# An antibody Fv against a YgjP-like metallopeptidase domain

The surface this binder covers is made mostly of loops beside a helix, with aromatic side chains scattered among lysines and asparagines. It belongs to a YgjP-like metallopeptidase domain-containing protein from Bacillota, and the binder is an antibody Fv with VH and VL chains. Every structure and outcome here reflects a computer model's picture of the interface, and none comes from an experiment.

Target sequence: MVCMREYNKERLRKAIELWYREEGVRIIKDRVEHYLKFYPVKPRSIKVKEQKRRWGSCTYYNDLLFNWRCIMAPLKVVDYIVVHEMTHMVHKDHSKNYWNFVSKIIPNYKEQKMWLKENGIIMDI

Starting design: VH: EVQLVESGGGLVQPGGSLRLSCAASGYTISSYVIHWVRQAPGKGLEWVGYNYAPIDYTNYNEKFKGRFTISSDKSKNTAYLQMNSLRAEDTAVYYCSRQNYSGSLAYWGQGTLVTVSS VL: DIQMTQSPSSLSASVGDRVTITCRASQAIYRKLAWYQQKPGKAPKLLIYSASSLQTGVPSRFSGSGSGTDFTLTISSLQPEDFATYYCQEIYSDPYTFGQGTKVEIK

In silico complex, binder last:
């Protein structure tokens, strides 16, 4: 049984999480739309959901999935995450060609990659 | 009507250089991937590489990297294949092709013959 | 690099025959496969993309099937204009490799 103090804290956390999830859908889809013009292929679907141990993924059928928590990062880092997953529509692994493609869209992508390495684990409510 | 026309083929000596052009009409190259594919006489098709003009991205078959350079000029609506240090085995018909959104090669030029011989 | 193996290398058939050509990839390429037709002295022509999708302007007697590693091009009723060499190509990972070709000849 959750005491009244713990019950109210948990309700607040869930309300904040719902707001972030809703904003995450809006923001991430807007950024995907912005970057579509840089890609010679299109995603089959775009979904924003809870994911463990990753900020996003791209299936072999070009389904894009994003972790809603990524919107807790600066917009430039969100853009990096979006481009990272969208580039998997062109290159299926993290080869030299994959990063060359990323660099044509975000020349300073290493800054955002480093930010995620240093700050990614603490991005939570 | 979409058309691709290759030009610049011909006879060249080993060690020489040649630049092939792929002039596009009926569309602008600024939105599409242009591939280069070659075919030696009596042989199959071999992918050389592509240029994606919107971000000036180039992807090569590693076999040719360092000797061949793929580029485009949006203002001339033209893709290029610069071939250096040519060898007899580079003798082939060279095609340019525009991919569709699946990555498949939907439009082809007529090809231009490159002969590398003493 | 992905290797693409076509079978057979050549075949003879009569007008009206059902013709089947197979293509095997050395690793999974899912549905990232195209089929091309090439006649002597001509550029290749795209027939099938994404393993089974018919390119605009290609007759419905052509069909493609398969996913993963094993793919088939079928011509349901061979016509005189279908005598050509056929190539598969993987579009999964560079270099984008073609099969060695299958020559379809008149019997």
């Amino acid at each position: 049984m959750v005491c009244m103090r713990e019950y109210n804290k948990e309700r607040l956390r869930k309300a904040i999480e719902l707001w972030y999830r809703e904003e995450g859908v809006r923001i991430i889809k807007d950024r995907v739309e912005h970057y579509l013009k840089f890609y010679p292929v299109k995603p089959r679907s775009i979904k924003v959901k809870e994911q463990k141990r990753r900020w996003g993924s791209c299936t072999y059928y070009n389904d894009l999935l994003f972790n809603w928590r990524c919107i807790m990062a600066p917009l430039k880092v969100v853009d990096y995450i979006v481009v990272h997953e969208m580039t998997h529509m062109v290159h299926k692994d993290h080869s030299k060609n994959y990063w060359n493609f990323v660099s044509k869209i975000i020349p300073n992508y290493k800054e955002q990659k480093m930010w995620l390495k240093e700050n990614g684990i603490i991005m939570d409510i | 009507e979409v058309q691709l026309v290759e030009s610049g083929g011909g006879l060249v000596q080993p060690g020489g250089s040649l630049r092939l052009s792929c002039a596009a009409s009926g569309y602008t190259i600024s939105s599409y991937v242009i591939h280069w594919v070659r075919q030696a006489p009596g042989k199959g098709l071999e992918w050389v590489g592509y240029n994606y003009a919107p971000i000036d991205y180039t992807n090569y078959n590693e076999k040719f990297k360092g000797r061949f350079t793929i580029s485009s000029d949006k203002s001339k609506n033209t893709a290029y294949l610069q071939m250096n240090s040519l060898r007899a085995e580079d003798t082939a018909v060279y095609y340019c092709s525009r991919q569709n959104y699946s990555g498949s090669l939907a439009y082809w030029g007529q090809g231009t013959l490159v002969t590398v011989s003493s | 690099d992905i290797q693409m193996t076509q079978s057979p290398s050549s075949l003879s058939a009569s007008v009206g025959d059902r013709v089947t050509i197979t293509c095997r990839a050395s690793q999974a390429i899912y549905r990232k496969l195209a089929w091309y037709q090439q006649k002597p002295g001509k550029a290749p022509k795209l027939l099938i993309y994404s393993a089974s999708s018919l390119q605009t302007g290609v007759p419905s007697r052509f069909s493609g099937s398969g996913s993963g590693t094993d793919f088939t091009l079928t011509i349901s009723s061979l016509q005189p204009e279908d005598f050509a060499t056929y190539y598969c190509q993987e579009i999964y990972s560079d270099p984008y490799t073609f099969g060695q070709g299958t020559k379809v000849e008149i019997k």

Numbering runs sequentially along each chain and follows no antibody scheme. Binder residues carry VH or VL; all others belong to the target. Each variant is built on, and compared with, the running best, which is initially the starting design.

## The heavy-chain loops and their light-chain neighbours

The first variant puts methionine in place of VH Ile55 and asparagine in place of VL Tyr96. The isoleucine nestles against target Phe38, Phe101 and Lys104, while the tyrosine only grazes Val90. The pair is predicted to be strongly deleterious. No reliable binding arrangement emerges, so there are no new contacts to read. Flexible methionine may fit the phenylalanines less snugly, but either mutation could be responsible.

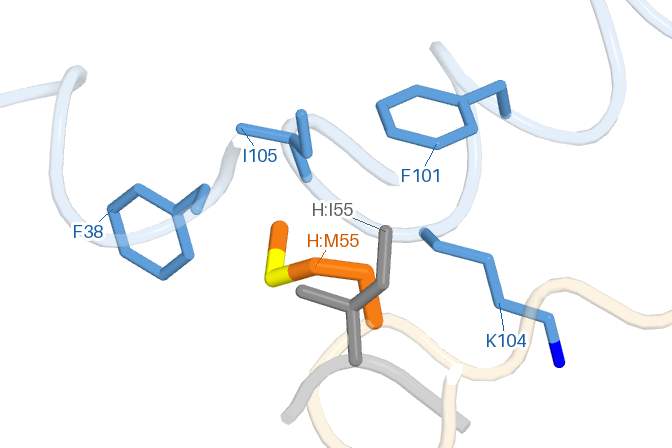
Methionine in place of VH Ile55, laid onto the earlier design's pose near Phe38, Phe101, Lys104 and Ile105, with the old side chain gray, the new one orange and target residues blue. Dashes in these pictures mark polar contacts in a single prediction; some don't hold up in repeat predictions, and the text doesn't count them.

Next come glutamine in place of VH Tyr57 and isoleucine in place of VL Tyr92. VH Tyr57 hydrogen-bonds to target His91 and the Asn97 backbone and lies against Asn100, Phe101 and Lys104; VL Tyr92 rests on Tyr60 and Lys92. This variant ranks far lower, and its placement on the target is uncertain. Both replacements remove a broad ring, which plausibly costs contact on both chains.

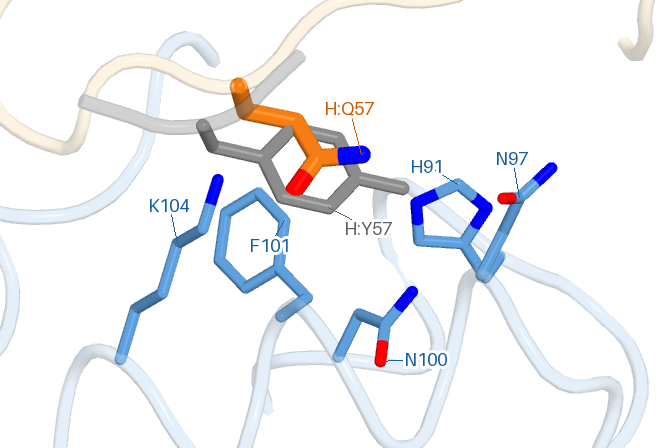
Glutamine in place of VH Tyr57, with target His91, Asn97, Asn100, Phe101 and Lys104.

Another variant combines phenylalanine in place of VH Ile29, valine in place of VH Pro54 and glutamate in place of VL Arg31. Only the arginine reaches the target, brushing Tyr61. The combination is predicted to be beneficial, and all three mutations enter the running best. VL Glu31 now leans on Tyr61, VH Val54 skims Lys37 and Phe38, and VH Phe29 has no consistent contact. Elsewhere, VH Ile55 reaches Ile105, VH Gln99 bonds to the Pro40 backbone, and VH Lys65 no longer sits near the like-charged Lys96. Less positive charge may suit this lysine-rich surface, though no single mutation can take the credit.

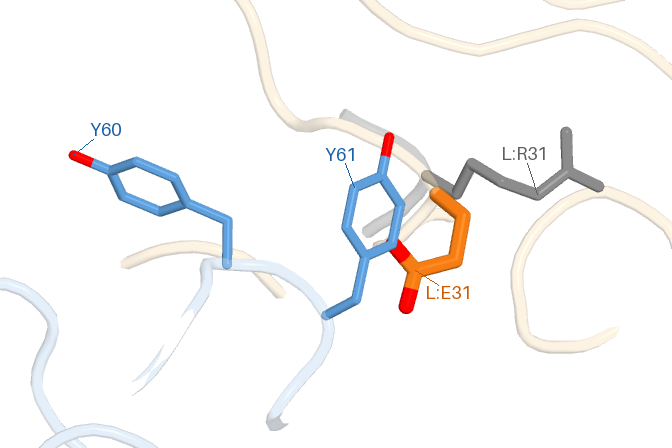
Glutamate in place of VL Arg31, beside target Tyr60 and Tyr61.

Proline in place of VH Ile55 is paired with phenylalanine in place of VH Tyr101. The isoleucine touches target Phe38, Phe101, Lys104 and Ile105, and the tyrosine lies along Lys42. The result ranks much lower, with no dependable model of the complex. Proline is the likelier cause, since it restricts the backbone and has little reach, whereas phenylalanine keeps the ring.

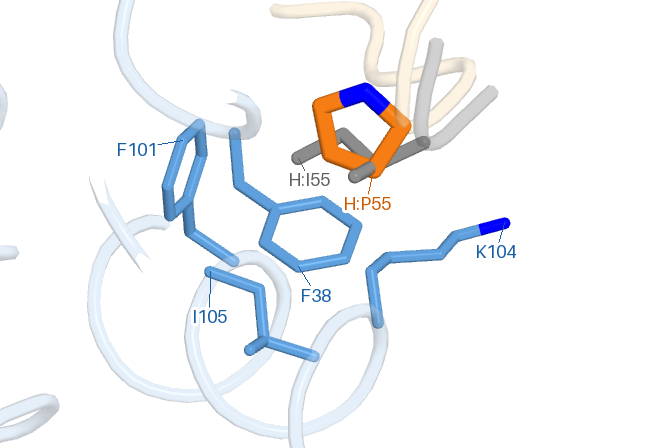
Proline in place of VH Ile55, with target Phe38, Phe101, Lys104 and Ile105.

## Around target Pro40 and the neighbouring helix

A single mutation puts leucine in place of VH Tyr52, which covers target Phe38, Tyr39, Pro40 and Phe101 and hydrogen-bonds to the Tyr39 backbone. It is predicted to be deleterious. Leucine retains only Pro40 and Phe101, although VH Asn59 picks up a bond to Asn97. A branched side chain probably cannot span this loop as a flat ring does.

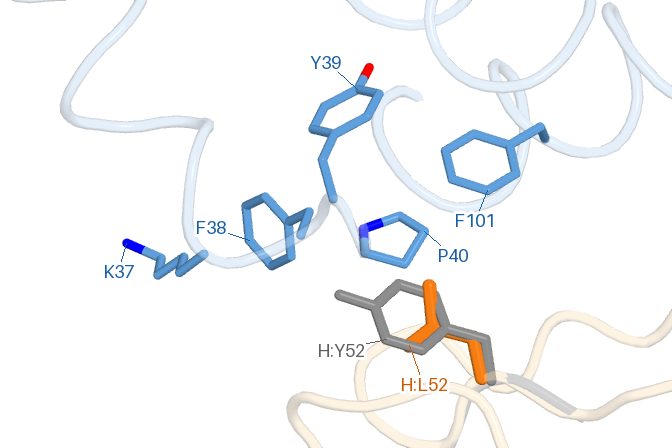
Leucine in place of VH Tyr52, with target Lys37, Phe38, Tyr39, Pro40 and Phe101.

Glutamine in place of the same VH Tyr52 comes with serine in place of VH Asn59 and serine in place of VH Gly103. The asparagine lightly touches target His91 and Asn97, and the glycine Val41. Together they rank far lower, and the model cannot place the Fv with confidence. A polar amide seems a poor substitute for the ring over Pro40, but the serines may contribute.

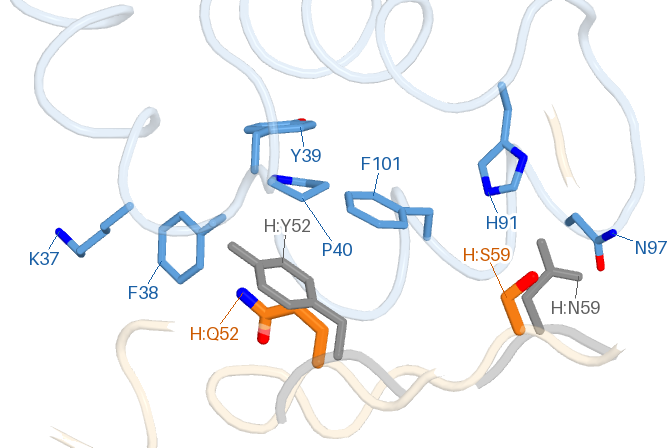
Glutamine in place of VH Tyr52 and serine in place of VH Asn59, with target Lys37 to Pro40, His91, Asn97 and Phe101.

In CDR-H3, serine in place of VH Tyr101 removes the ring lying along target Lys42. The change is predicted to be neutral, and the running best keeps tyrosine. Serine makes only glancing contact with Pro40, Val41 and Lys42, and VH Gln99 loses its bond to the Pro40 backbone. Neither that ring nor that bond appears to contribute much here.

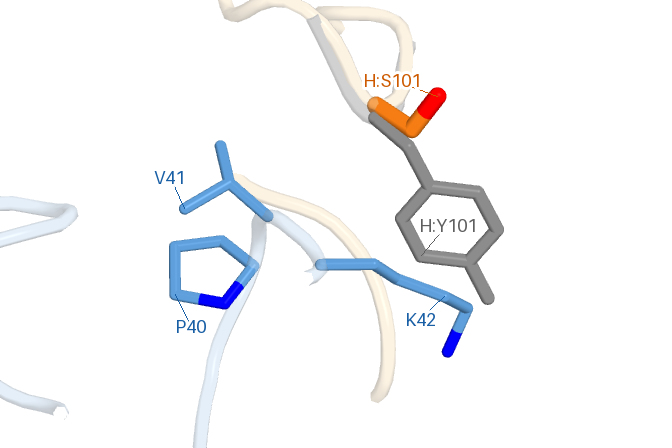
Serine in place of VH Tyr101, near target Pro40, Val41 and Lys42.

The next variant has threonine in place of VH Tyr50, which just reaches target Val90, and leucine in place of VH Tyr57, which bonds to His91 and the Asn97 backbone while lying against the helix. A large drop in rank follows, without a trustworthy pose. Leucine offers neither a ring nor a hydroxyl, a likely cost at this site, though shrinking VH Tyr50 could also unsettle the loop.

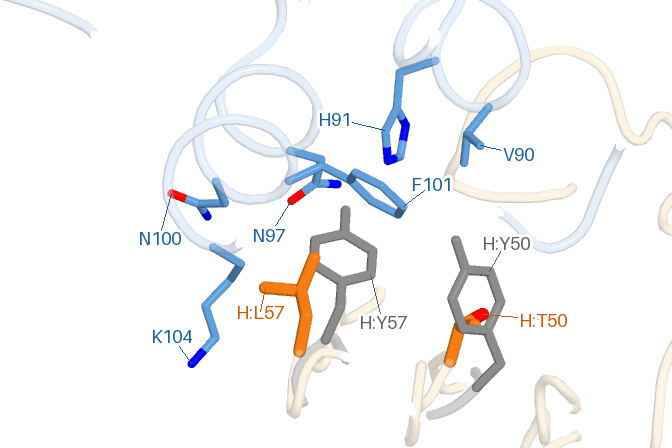
Leucine in place of VH Tyr57 and threonine in place of VH Tyr50, with target Val90, His91, Asn97, Asn100, Phe101 and Lys104.

Phenylalanine in place of VH Ile55 joins aspartate in place of VL Tyr30 and tyrosine in place of VL Asp94. The old residues contact, respectively, the hydrophobic patch around target Phe38, the Tyr60 and Tyr61 pair, and Asn97 through a hydrogen bond. This set is predicted to be strongly deleterious, and the binding geometry is left unresolved. Crowding at VH 55, lost ring contact and a lost hydrogen bond are all possible explanations.

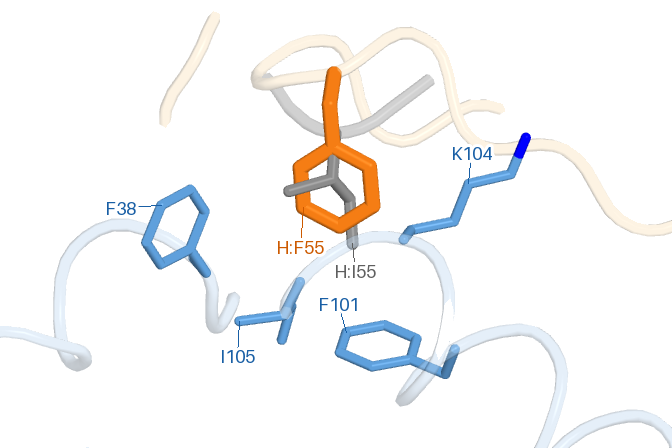
Phenylalanine in place of VH Ile55, with target Phe38, Phe101, Lys104 and Ile105.

Asparagine in place of VH Asp56 removes a charge from a residue that only brushes target Lys104. The variant ranks about level and is not kept. Asparagine brushes the lysine too, while VH Asn59 gains a bond to Asn97 and VH Gln99 loses its bond to Pro40. The charge seems dispensable: being near a lysine does not guarantee a useful salt bridge.

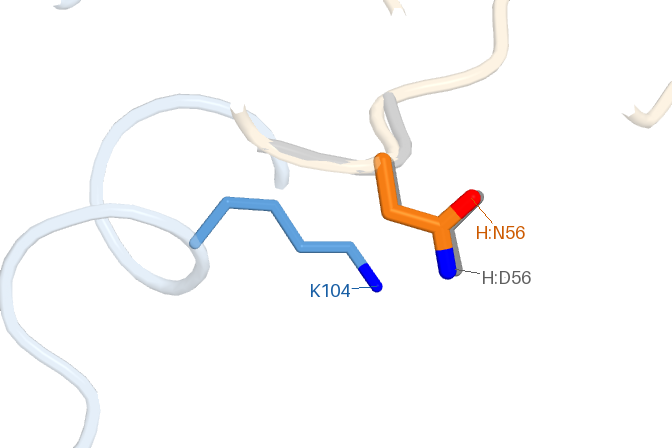
Asparagine in place of VH Asp56, beside target Lys104.

Two mutations flank target Pro40: alanine in place of VH Val33, which presses against it, and aspartate in place of VH Asn100, which grazes it. The variant ranks higher and becomes the running best. Both new residues touch Pro40 only lightly. VH Tyr101 gains a backbone-to-backbone hydrogen bond with Lys42, and VH Tyr52 adds a bond to the Lys37 backbone while losing Phe101. The smaller alanine may let the loops settle, or the added negative charge may help; the two effects cannot be separated.

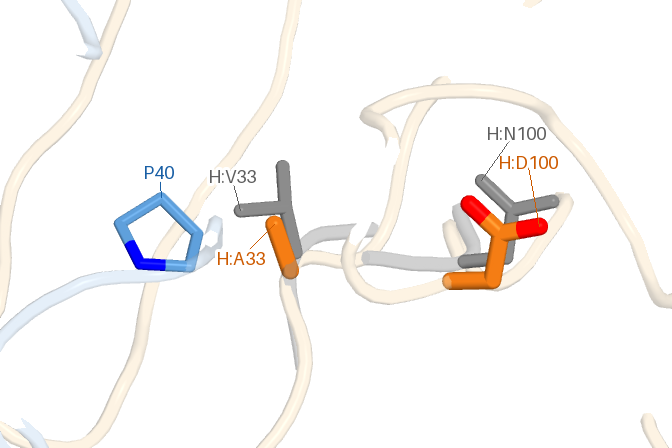
Alanine in place of VH Val33 and aspartate in place of VH Asn100, around target Pro40.

## The light chain at target Tyr60 and Asn97

CDR-L1 receives arginine in place of VL Tyr30 and arginine in place of VL Lys32. The tyrosine sits against target Tyr60 and Tyr61; the lysine bonds to the Tyr60 backbone, near the like-charged Lys92. The prediction is strongly deleterious. VL Arg30 still contacts both tyrosines, but VL Arg32 bonds to Asn62 instead, and VH Tyr101 loses its backbone bond with Lys42. These shifts hardly explain so large a drop, and extra positive charge facing a basic surface may be involved.

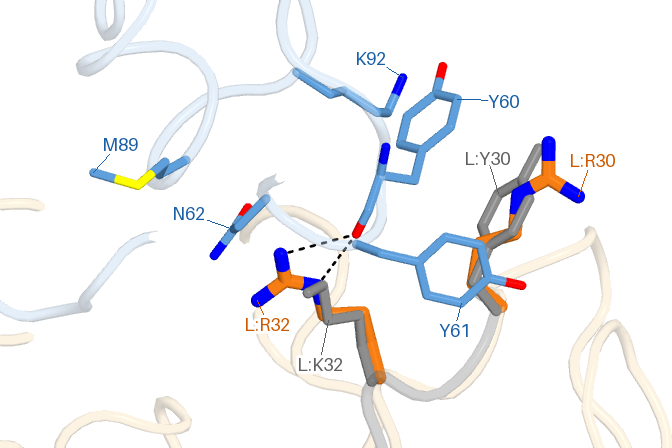
Arginine in place of both VL Lys32 and VL Tyr30, with target Tyr60, Tyr61, Asn62, Met89 and Lys92.

In CDR-L3, phenylalanine in place of VL Tyr92 accompanies valine in place of VL Asp94. The tyrosine rests on target Tyr60 and Lys92, and the aspartate hydrogen-bonds to Asn97. This variant ranks lower. Phenylalanine preserves the ring's contacts, whereas valine has no lasting partner, so losing the aspartate is the more plausible cause.

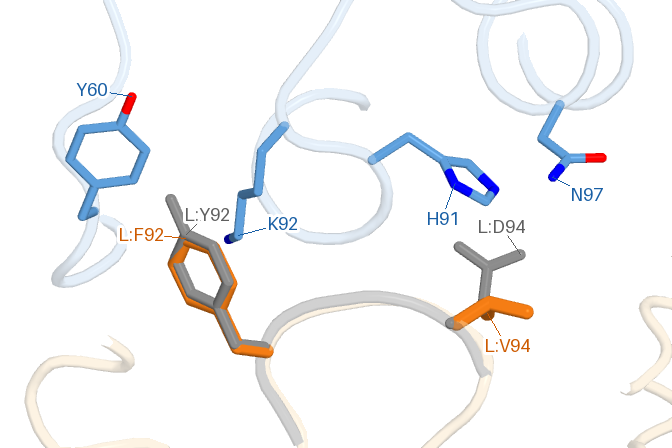
Phenylalanine in place of VL Tyr92 and valine in place of VL Asp94, with target Tyr60, His91, Lys92 and Asn97.

## The target loop from Lys37 to Lys42

Phenylalanine in place of VH Tyr52 removes the hydroxyl from a residue that bonds to the target backbone at Lys37 and Tyr39 and covers Phe38, Tyr39 and Pro40. The mutation is predicted to be beneficial and joins the running best. The ring contacts survive and the hydrogen bonds go. A buried hydroxyl must give up its bonds to water, and those it made here may not have repaid that cost.

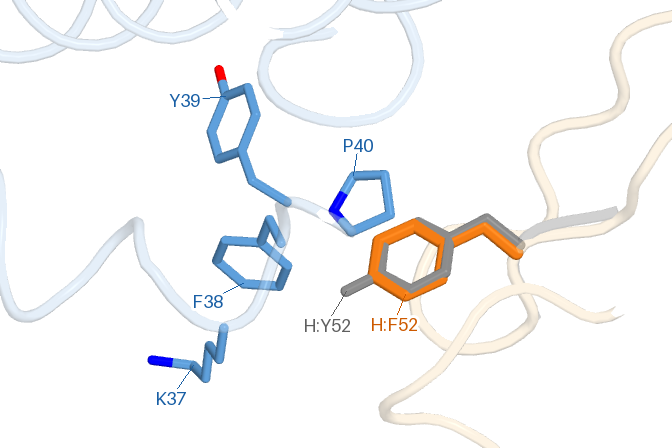
Phenylalanine in place of VH Tyr52, with target Lys37, Phe38, Tyr39 and Pro40.

Alanine in place of VH Phe52 then leaves only a methyl group where the ring met target Phe38, Tyr39 and Pro40. It ranks far lower, and no convincing complex forms in the model. Together with the leucine result, this suggests that the site depends on a broad aromatic face.

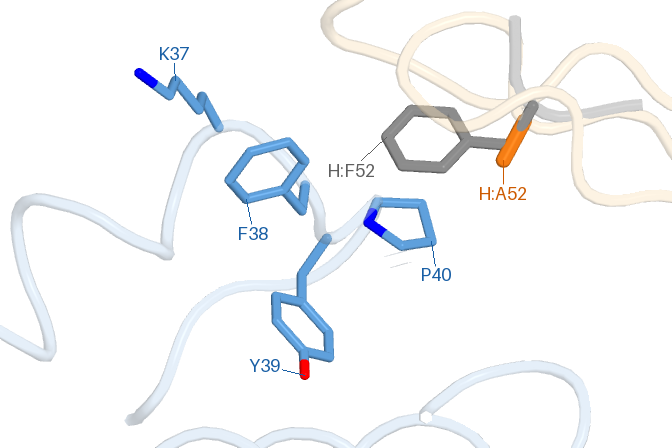
Alanine in place of VH Phe52, with target Lys37, Phe38, Tyr39 and Pro40.

Phenylalanine in place of VH Tyr101 returns, now with histidine in place of VL Tyr96. The VH residue lies along target Lys42 and shares a backbone bond with it; the VL residue skims Val90. The pair is predicted to be neutral and is not carried forward. Phenylalanine keeps both interactions, while histidine makes no regular contact. Backbone bonds need no particular side chain, which may explain the tolerance at VH 101.

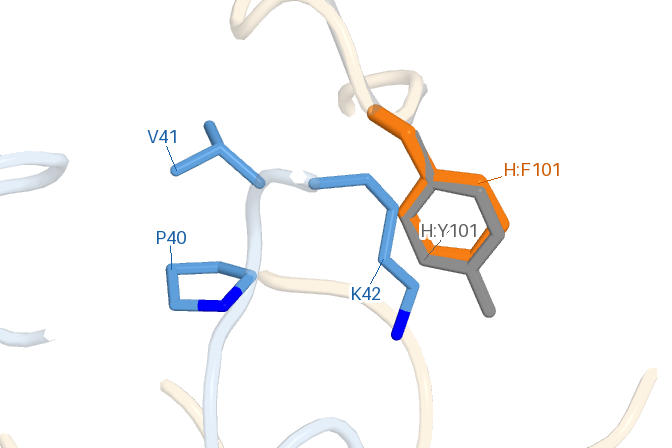
Phenylalanine in place of VH Tyr101, near target Pro40, Val41 and Lys42.

A further variant combines leucine in place of VH Ile55, phenylalanine in place of VH Tyr101 and phenylalanine in place of VL Tyr92. The old residues meet the patch around target Phe38, Lys42, and the Tyr60 and Lys92 pair, respectively. Its rank is essentially unchanged, and the running best stands. Each replacement keeps its predecessor's contacts, probably because size and character are conserved. That tolerance also points toward VH Pro55 and VL Val94 as the costly partners in the earlier pairs.

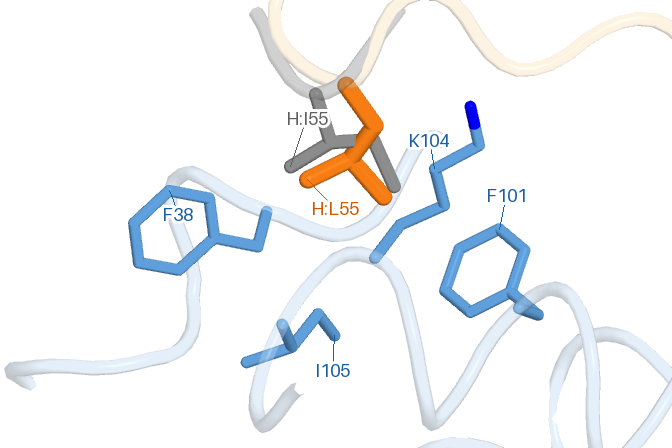
Leucine in place of VH Ile55, with target Phe38, Phe101, Lys104 and Ile105.

## The whole interface

The overall best design carries VH Phe29, Ala33, Phe52, Val54 and Asp100, plus VL Glu31. It ranks far higher than the starting design, and its interface is predicted with confidence.

Final design: VH: EVQLVESGGGLVQPGGSLRLSCAASGYTFSSYAIHWVRQAPGKGLEWVGYNFAVIDYTNYNEKFKGRFTISSDKSKNTAYLQMNSLRAEDTAVYYCSRQDYSGSLAYWGQGTLVTVSS VL: DIQMTQSPSSLSASVGDRVTITCRASQAIYEKLAWYQQKPGKAPKLLIYSASSLQTGVPSRFSGSGSGTDFTLTISSLQPEDFATYYCQEIYSDPYTFGQGTKVEIK

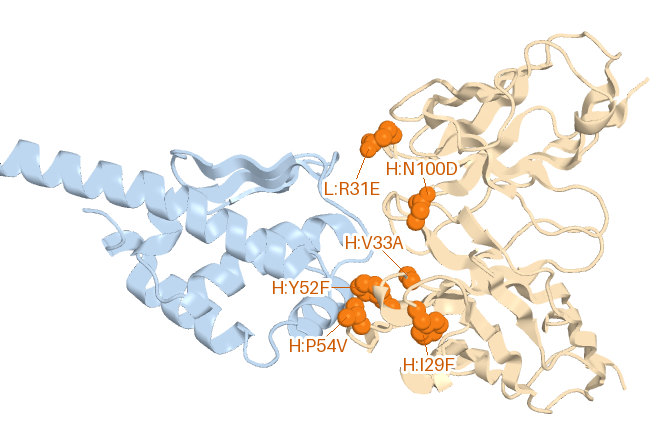
The whole final complex, with the target pale blue, the binder pale orange and side chains that differ from the start as orange spheres.

The predictions favor an interface centred on CDR-H2. VH 52 needs an aromatic ring over target Phe38, Tyr39 and Pro40, with phenylalanine preferred to tyrosine. VH 55 suits isoleucine or leucine against Phe38, Phe101, Lys104 and Ile105. Tyrosine at VH 57 supplies both a ring for the helix and a hydrogen bond to His91, though it is never tested alone.

On the light chain, they favor keeping VL Tyr30 and VL Lys32 at the target's Tyr60 loop, an aromatic ring at VL 92, and VL Asp94 as a partner for Asn97. The side chains at VH 56 and VH 101 appear more forgiving.

The predictions argue most directly against losing the ring at VH 52. On evidence from combined mutations, they also disfavor methionine, proline or phenylalanine at VH 55, non-aromatic residues at VH 57, hydrophobic replacements for VL Asp94, and added arginines in CDR-L1.